Designing a minibinder against a cupredoxin

The target was a copper-binding protein of the cupredoxin family from Pseudomonadota, or possibly one domain of it.

Its sequence was: MIPMRFTPLKARLRTASFALIAGLGLALAGQAAGAPGAVQVTIKDFDFQPMAVSVPVGGSVTWKNLDGEPHTVTSTDGSFRSAALDEDDTYTFKFSKPGVYSYICTIHPKMRATITVK

The binder, 94 residues long, began as: ERRRRRLLSREEAERLFRRFRELVARRPGDPEFTRRLEKQFDNYVGDGYLRPEDQRLYFRSLFRLFERFGGDGRDEEVEEVRRAFRRLFERLAQ

Backbone model:
């Protein structure tokens, strides 16, 4: 059946330089673009950074792998599980129920972290 | 029934990693490569967390790291280890 494919459309990327010259003097109003409760976790150096984050119910977390090694994001209670994330891949999960969710990388199980949803 | 996916036993994994670490230790090398190898070894535990897919990804990651270390194919000891990893990876893909 299917080869798997890989279209890791990493967020595209090349952004380099366009937008930044736009200056930014008014960061205050803008950041509203990020939905409240949107949090990013970086996967780097065999760690989840930060190792503990909070989001409100309905909030989401996006992981991005910056290691050259693949990693997964897999909850210990089965609530979420990513596919393998190669370098620059991302995974996003939206939390709808309050609680504390522990997760690991299943390839490197000593990589551990938590999300608190309240 | 015949397409067996074989899991690497803990003992096999430990032997291969020990041999790999010894090869790296005897060569002048990139300290960042050595540090990443040690982190991978510290994280491998063949105790049931590694489903076949995860095991395959783990050894793919090690093989890619080893290819960057081994470089140009002129060290027969390195090439022997590279061939052992390739055979293992092919076995896990079946």
């Amino acid at each position: 059946m299917i080869p798997m494919r890989f279209t890791p459309l990493k967020a595209r990327l090349r952004t380099a330089s366009f937008a930044l010259i736009a200056g930014l003097g008014l960061a205050l109003a803008g950041q509203a673009a990020g939905a409240p409760g949107a949090v990013q976790v970086t996967i780097k150096d065999f760690d989840f950074q930060p190792m503990a984050v909070s989001v409100p119910v309905g909030g989401s977390v996006t992981w991005k792998n910056l290691d050259g090694e693949p990693h997964t994001v897999t909850s210990t209670d089965g609530s979420f599980r990513s596919a393998a994330l190669d370098e620059d891949d991302t995974y996003t999960f939206k939390f709808s129920k309050p609680g504390v969710y522990s997760y690991i990388c299943t390839i490197h199980p000593k990589m551990r972290a938590t999300i608190t949803v309240k | 029934e015949r397409r067996r996916r074989r899991l690497l036993s803990r003992e096999e994994a430990e032997r291969l990693f020990r041999r790999f670490r010894e090869l790296v230790a005897r060569r002048p090398g990139d300290p960042e490569f050595t540090r990443r190898l040690e982190k991978q070894f510290d994280n491998y535990v063949g105790d049931g967390y590694l489903r076949p897919e995860d095991q395959r990804l783990y050894f793919r990651s090690l093989f890619r790291l080893f290819e960057r270390f081994g470089g140009d194919g002129r060290d027969e000891e390195v090439e022997e280890v590279r061939r052992a990893f390739r055979r293992l990876f092919e076995r896990l893909a079946q």

The site lay mostly on the target's loops. Phe46, Pro70, Ile107, His108 and Pro109 offered surfaces to pack against, while Asp45, Asp47, Asp67, Glu69 and Asp86 supplied negative charge. The binder met them with its second and third helices and the loop between. All structures and binding outcomes here were computed predictions, and none was checked by experiment. Each candidate carried swaps made on the best design so far, which we will call the baseline.

The first candidate had arginine in place of Leu57 and phenylalanine in place of Tyr58, both on the third helix. The leucine had touched the target's Ala84 and Ile107, and the tyrosine Ile107 and His108. Computed binding stayed about the same, so the baseline stood. The arginine kept the leucine's partners and added Pro70 and a salt bridge to Asp86, while phenylalanine packed as tyrosine had. Elsewhere, binder Asn43 lost a hydrogen bond. The tyrosine's hydroxyl appeared dispensable, at least in this pairing.

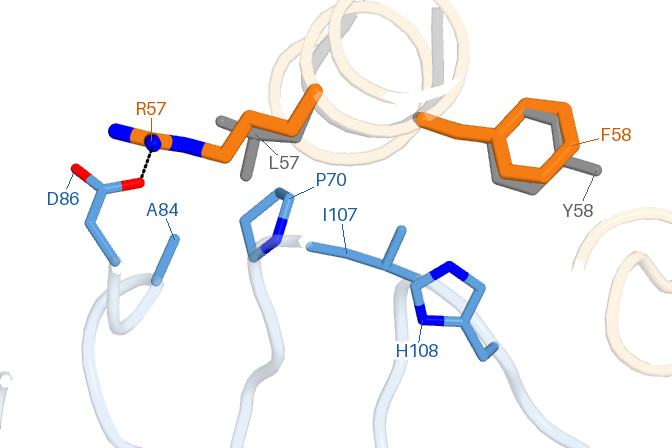
Arginine at 57 and phenylalanine at 58 near target Asp86, Ile107 and His108, with old side chains gray, new ones orange and target residues blue. Throughout, dashed lines are the polar contacts of just the one model drawn; the text goes by what most predictions agree on, which may be fewer bonds.

Next came serine in place of Leu57 and tyrosine in place of Arg64. The leucine had rested on target Ala84 and Ile107, and the arginine had paired with Asp86. This candidate was predicted to bind worse. Serine reached only Ile107, and tyrosine lay against Gly68. Losing both a salt bridge and some hydrophobic surface probably outweighed that new contact.

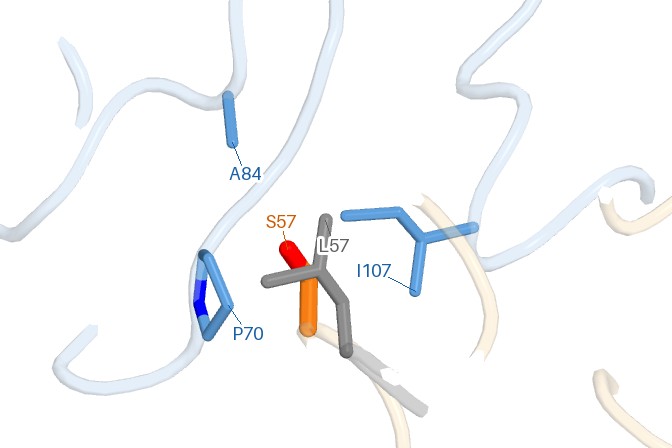
Serine in place of Leu57, with target Pro70, Ala84 and Ile107.

The third candidate put methionine in place of Lys39, which had lain against target Phe46 from the second helix, and alanine in place of Tyr58, the ring over target Ile107 and His108. Computed binding went down sharply, and no reliable arrangement of the two proteins emerged. Alanine could hardly cover what the ring had covered, although the lysine's lost charge may also have mattered.

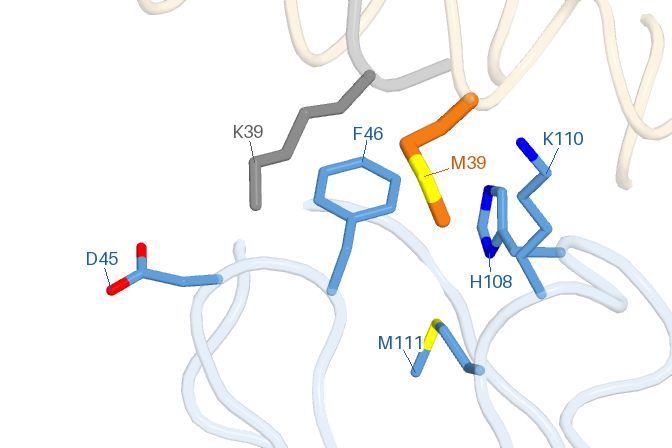
Methionine in place of Lys39, with target Asp45, Phe46 and His108.

On the second helix, lysine then went in place of Arg36 and leucine in place of Asn43. The arginine had touched target Phe46 and formed salt bridges with Asp45, Asp67 and Glu69. The asparagine had touched His108 and hydrogen-bonded to the backbone of Lys110. The pair was predicted to stabilize the complex, and both swaps entered the baseline. Lysine kept Phe46 and Glu69, and leucine settled against Phe46, His108 and Lys110. In the binder's loop, Val45 gained contact with target Lys110 and Leu50 with Pro109. Better nonpolar packing plausibly repaid the lost polar bonds, though neither swap was tested alone.

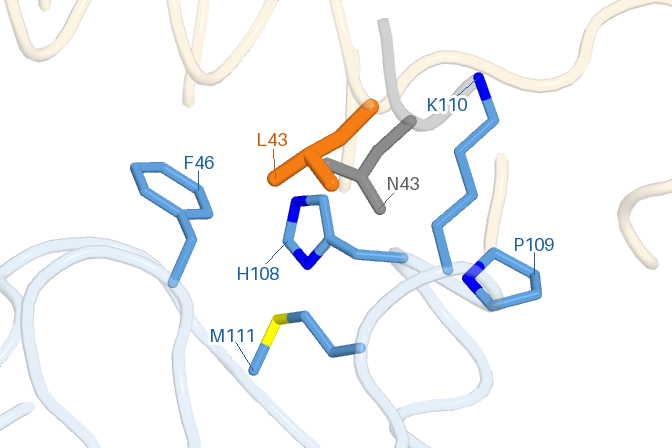
Leucine in place of Asn43, with target Phe46, His108 and Lys110.

The fifth candidate changed the loop, with lysine in place of Tyr44 and tryptophan in place of Val45. The tyrosine had only grazed target Lys110, while the valine had sat against Pro109 and Lys110. It was predicted to bind far worse, with no trustworthy placement on the target. Tryptophan may have been too bulky, and the new lysine may have repelled Lys110.

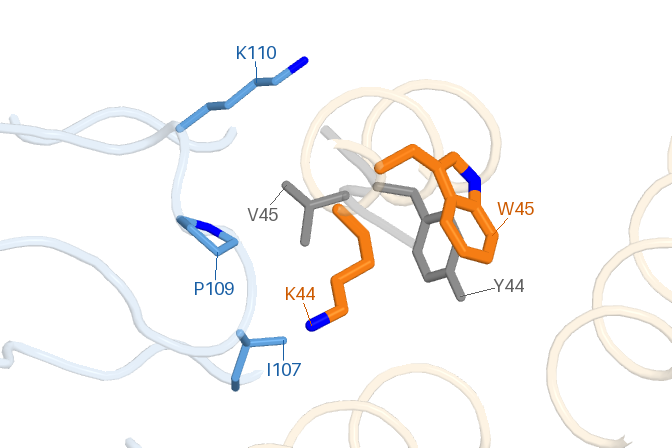
Lysine at 44 and tryptophan at 45, with target Ile107, Pro109 and Lys110.

Back on the third helix came isoleucine in place of Leu57, which by now touched target Pro70 and Ile107, and threonine in place of Tyr58, the partner of Ile107 and His108. These swaps were predicted to destabilize the complex greatly, leaving its geometry uncertain. Loss of the ring was one likely cause. Both new side chains also branch close to the backbone, which tends to suit helices poorly.

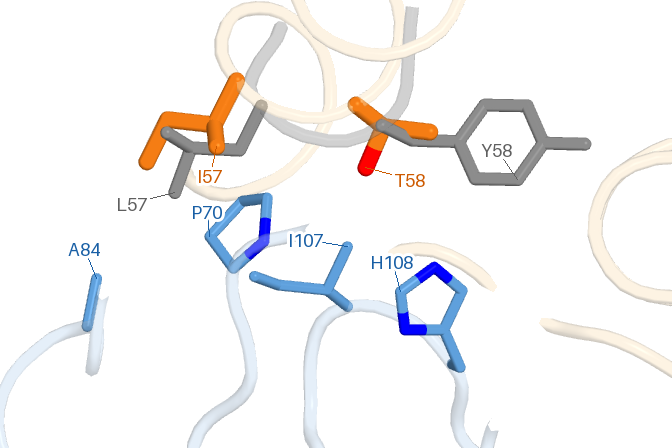
Isoleucine at 57 and threonine at 58, laid onto the baseline's pose near target Pro70, Ile107 and His108.

Another candidate had serine in place of Asp54 and leucine in place of Tyr58. The aspartate, also on the third helix, had hydrogen-bonded to target Thr106 and touched Ile107, beside the tyrosine's patch on Ile107 and His108. Computed binding fell steeply, and the new contacts could not be read. Perhaps a hydrophobic side chain could not stand in for a flat ring, or serine was too short to reach Thr106.

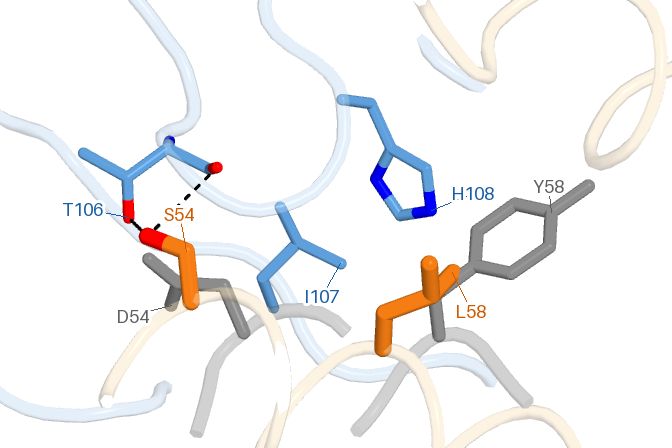
Serine at 54 and leucine at 58, with target Thr106, Ile107 and His108.

The eighth candidate carried alanine in place of Arg35, which had bridged from the second helix to target Asp45, and tryptophan in place of Tyr58, over Ile107 and His108. It was predicted to bind much worse and found no convincing fit. Tryptophan is aromatic, but its double ring may have been too large. The missing salt bridge offered another explanation.

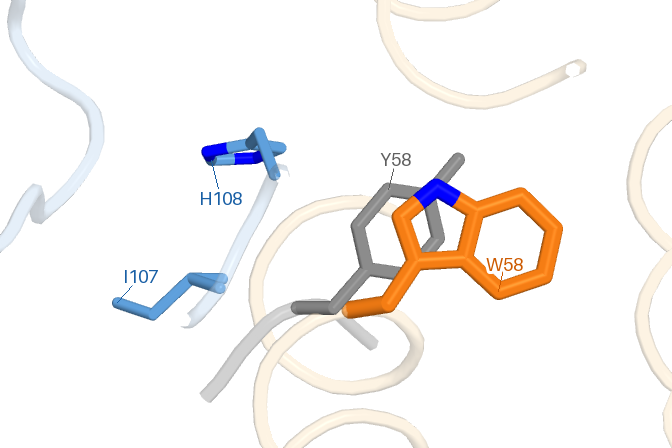
Tryptophan in place of Tyr58, laid onto the baseline's pose beside target Ile107 and His108.

Then came arginine in place of Lys36, which had touched target Phe46 and paired with Glu69, and glutamine in place of Tyr58, the neighbor of Ile107 and His108. Computed binding went down by a large margin. The binder shifted, and arginine recovered its original salt bridges to Asp45, Asp67 and Glu69. Glutamine touched Ile107 and hydrogen-bonded to its backbone, but missed His108. Since arginine had served in the starting design, the lost ring seemed the likelier cause.

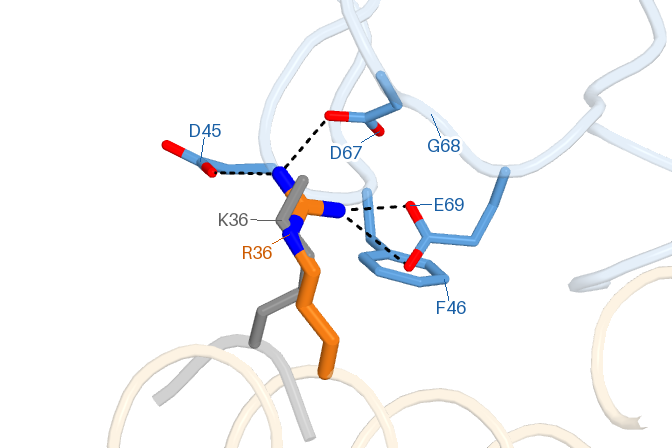
Arginine in place of Lys36, with target Asp45, Phe46, Asp67 and Glu69.

The tenth candidate reversed two charges, with glutamate in place of Arg51 in the loop and arginine in place of Glu53 on the third helix. The old arginine had sat near the target's similarly charged Arg81, while the old glutamate had no lasting partner. Predicted binding was essentially unchanged, and the baseline was kept. The binder shifted, and neither new residue held a contact with the target. Removing the apparent repulsion brought no evident benefit.

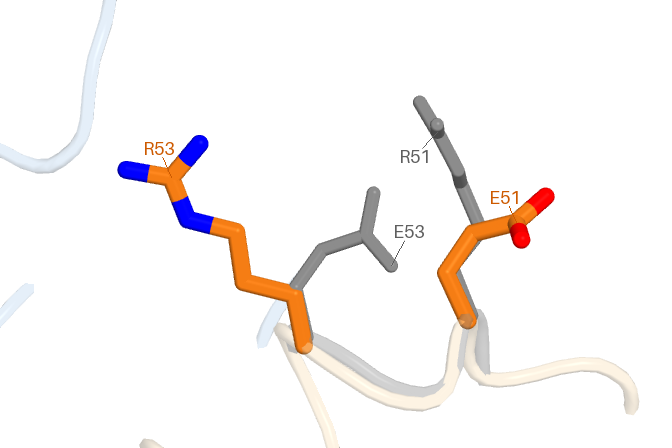
Glutamate at 51 and arginine at 53, with the old binder laid onto the new pose and no target residue close enough to draw.

Glutamate next went in place of both Lys36 and Tyr44. The lysine had engaged target Phe46 and Glu69, and the tyrosine had brushed Lys110. The swaps were predicted to destabilize the complex severely, and no dependable structure resulted. A negative charge at 36 would have faced the target's acidic cluster, so repulsion was a reasonable suspect.

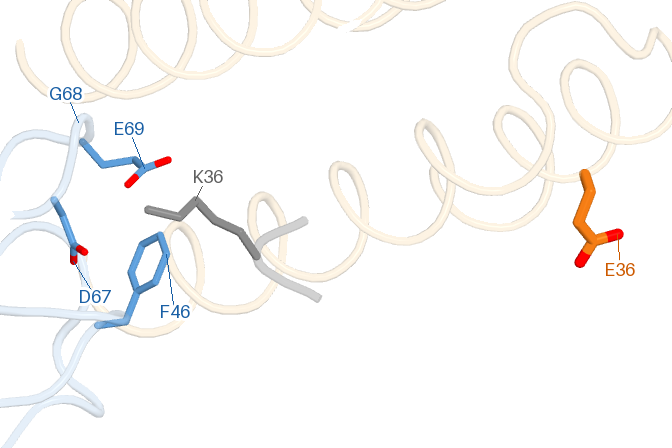
Glutamate in place of Lys36, laid onto the baseline's pose near target Phe46, Asp67 and Glu69.

The twelfth candidate had phenylalanine in place of both Lys39 and the third helix's Leu65. In this baseline the lysine had packed against target Phe46, hydrogen-bonded to the backbone of Asp45 and paired with Asp47. The leucine had scarcely reached Glu69. Computed binding dropped a long way, leaving the binder's position unresolved. Phenylalanine could make neither of the lysine's polar bonds, which may explain the drop, though crowding at 65 was also possible.

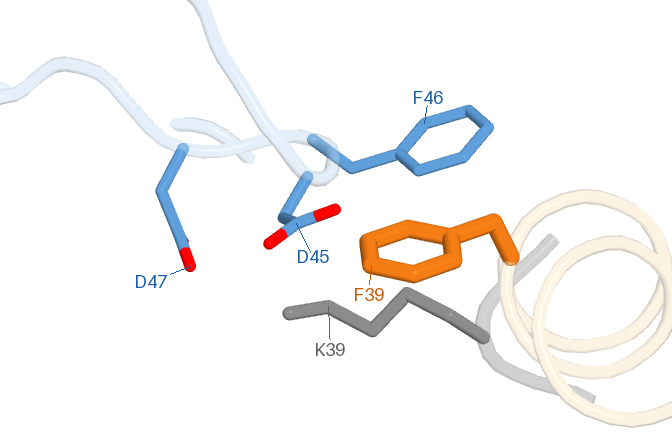
Phenylalanine in place of Lys39, laid onto the baseline's pose near target Asp45, Phe46 and Asp47.

After that came isoleucine in place of Leu50, the loop residue against target Pro109, and glutamate in place of Asp54, the hydrogen-bond partner of Thr106. This candidate was predicted to bind far worse, without a credible bound arrangement. Both swaps preserved the chemistry and changed only branching or length, suggesting that at least one position needed a precise shape.

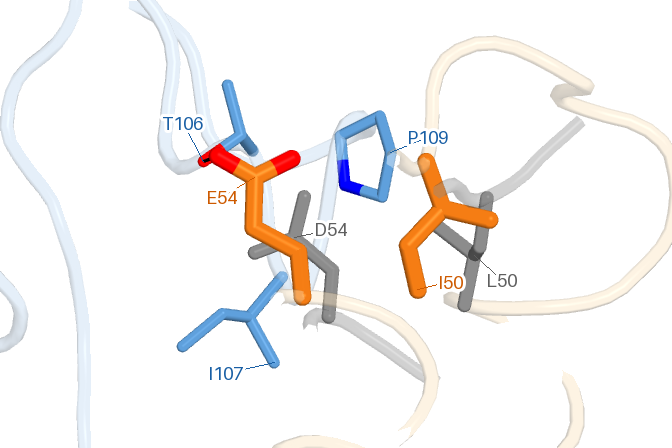
Isoleucine at 50 and glutamate at 54, with target Thr106, Ile107 and Pro109.

The fourteenth candidate put glutamate in place of Arg35 and valine in place of Lys36, which had formed salt bridges with target Asp45 and Glu69, respectively. Computed binding went down heavily, and no firm contacts could be assigned. The second helix had lost two positive charges and gained a negative one, probably a poor match for the acidic surface opposite.

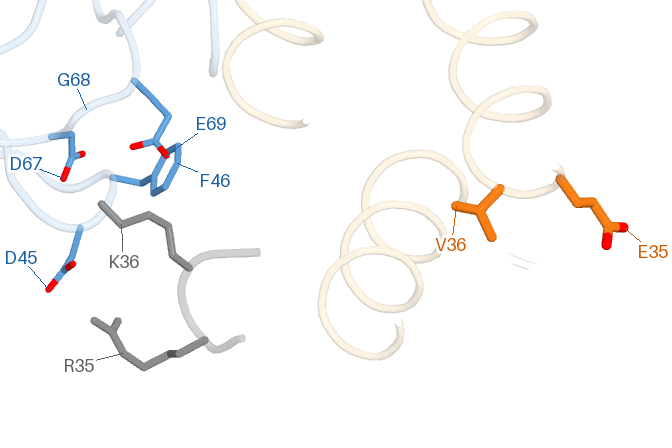
Glutamate at 35 and valine at 36, laid onto the baseline's pose near target Asp45, Phe46, Asp67 and Glu69.

Next were alanine in place of Gln40, which had touched target Phe46 from the second helix, and valine in place of Tyr49, a loop residue with no regular target contact. Computed binding went up greatly, and this candidate became the baseline. Alanine still touched Phe46, and valine made no steady contact, so the contacts did not explain the gain. Alanine may have steadied the helix or left Phe46 more room, or valine may have altered the loop.

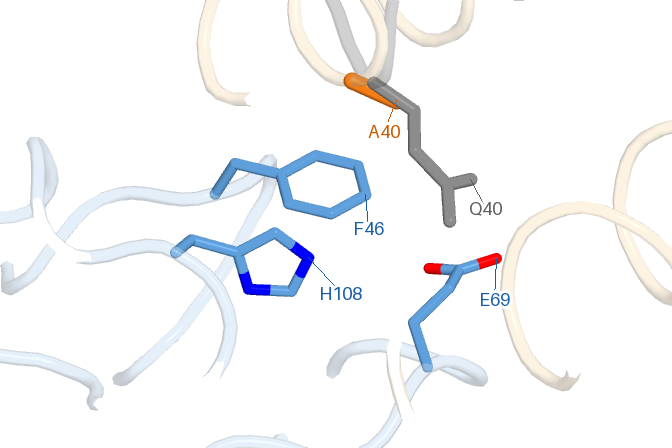
Alanine in place of Gln40, with target Phe46, Glu69 and His108.

On that baseline's third helix, leucine went in place of Asp54, still hydrogen-bonded to target Thr106, and alanine in place of Arg68, which had only skimmed Glu69. The pair was predicted to destabilize the complex strongly, and the binder could not be placed with confidence. Leucine's side chain cannot form a hydrogen bond, making the swap at 54 the more likely cause.

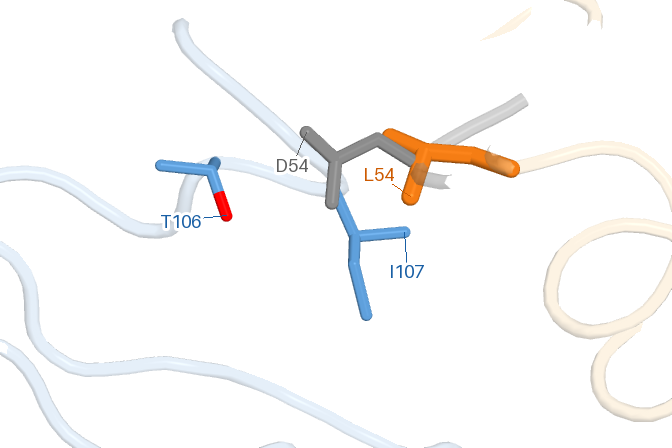
Leucine in place of Asp54, with target Thr106 and Ile107.

The best design overall was therefore the fifteenth candidate, which carried Lys36, Ala40, Leu43 and Val49 and was predicted to bind far better than the start.

Its sequence was: ERRRRRLLSREEAERLFRRFRELVARRPGDPEFTRKLEKAFDLYVGDGVLRPEDQRLYFRSLFRLFERFGGDGRDEEVEEVRRAFRRLFERLAQ

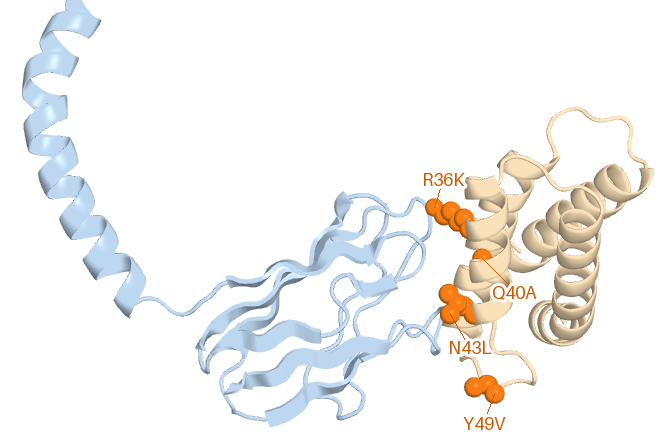
The whole final complex, with the target pale blue, the binder pale orange and the side chains that differ from the start as orange spheres.

So what did this target want from a binder? On the second helix, the predictions favored nonpolar packing around target Phe46, from a small residue at 40 and a leucine at 43 that also reached His108, Lys110 and Met111. They favored positive side chains facing the target's acids, with binder Lys36 at Asp67 and Glu69, Lys39 at Asp47, and Arg64 at Asp86. In the loop, modest hydrophobic residues, Val45 and Leu50, covered target Pro109. On the third helix, the predictions favored aspartate at 54 for target Thr106, a side chain with enough reach at 57 to cover Ile107, and tyrosine or phenylalanine at 58 against Ile107 and His108.

The predictions went against candidates with negative charge at 35 or 36, bulky rings at 39 or 45, any tested replacement of Asp54, or any tested residue at 58 other than those two. Because every swap came with a partner, these preferences remained inferences about the individual positions.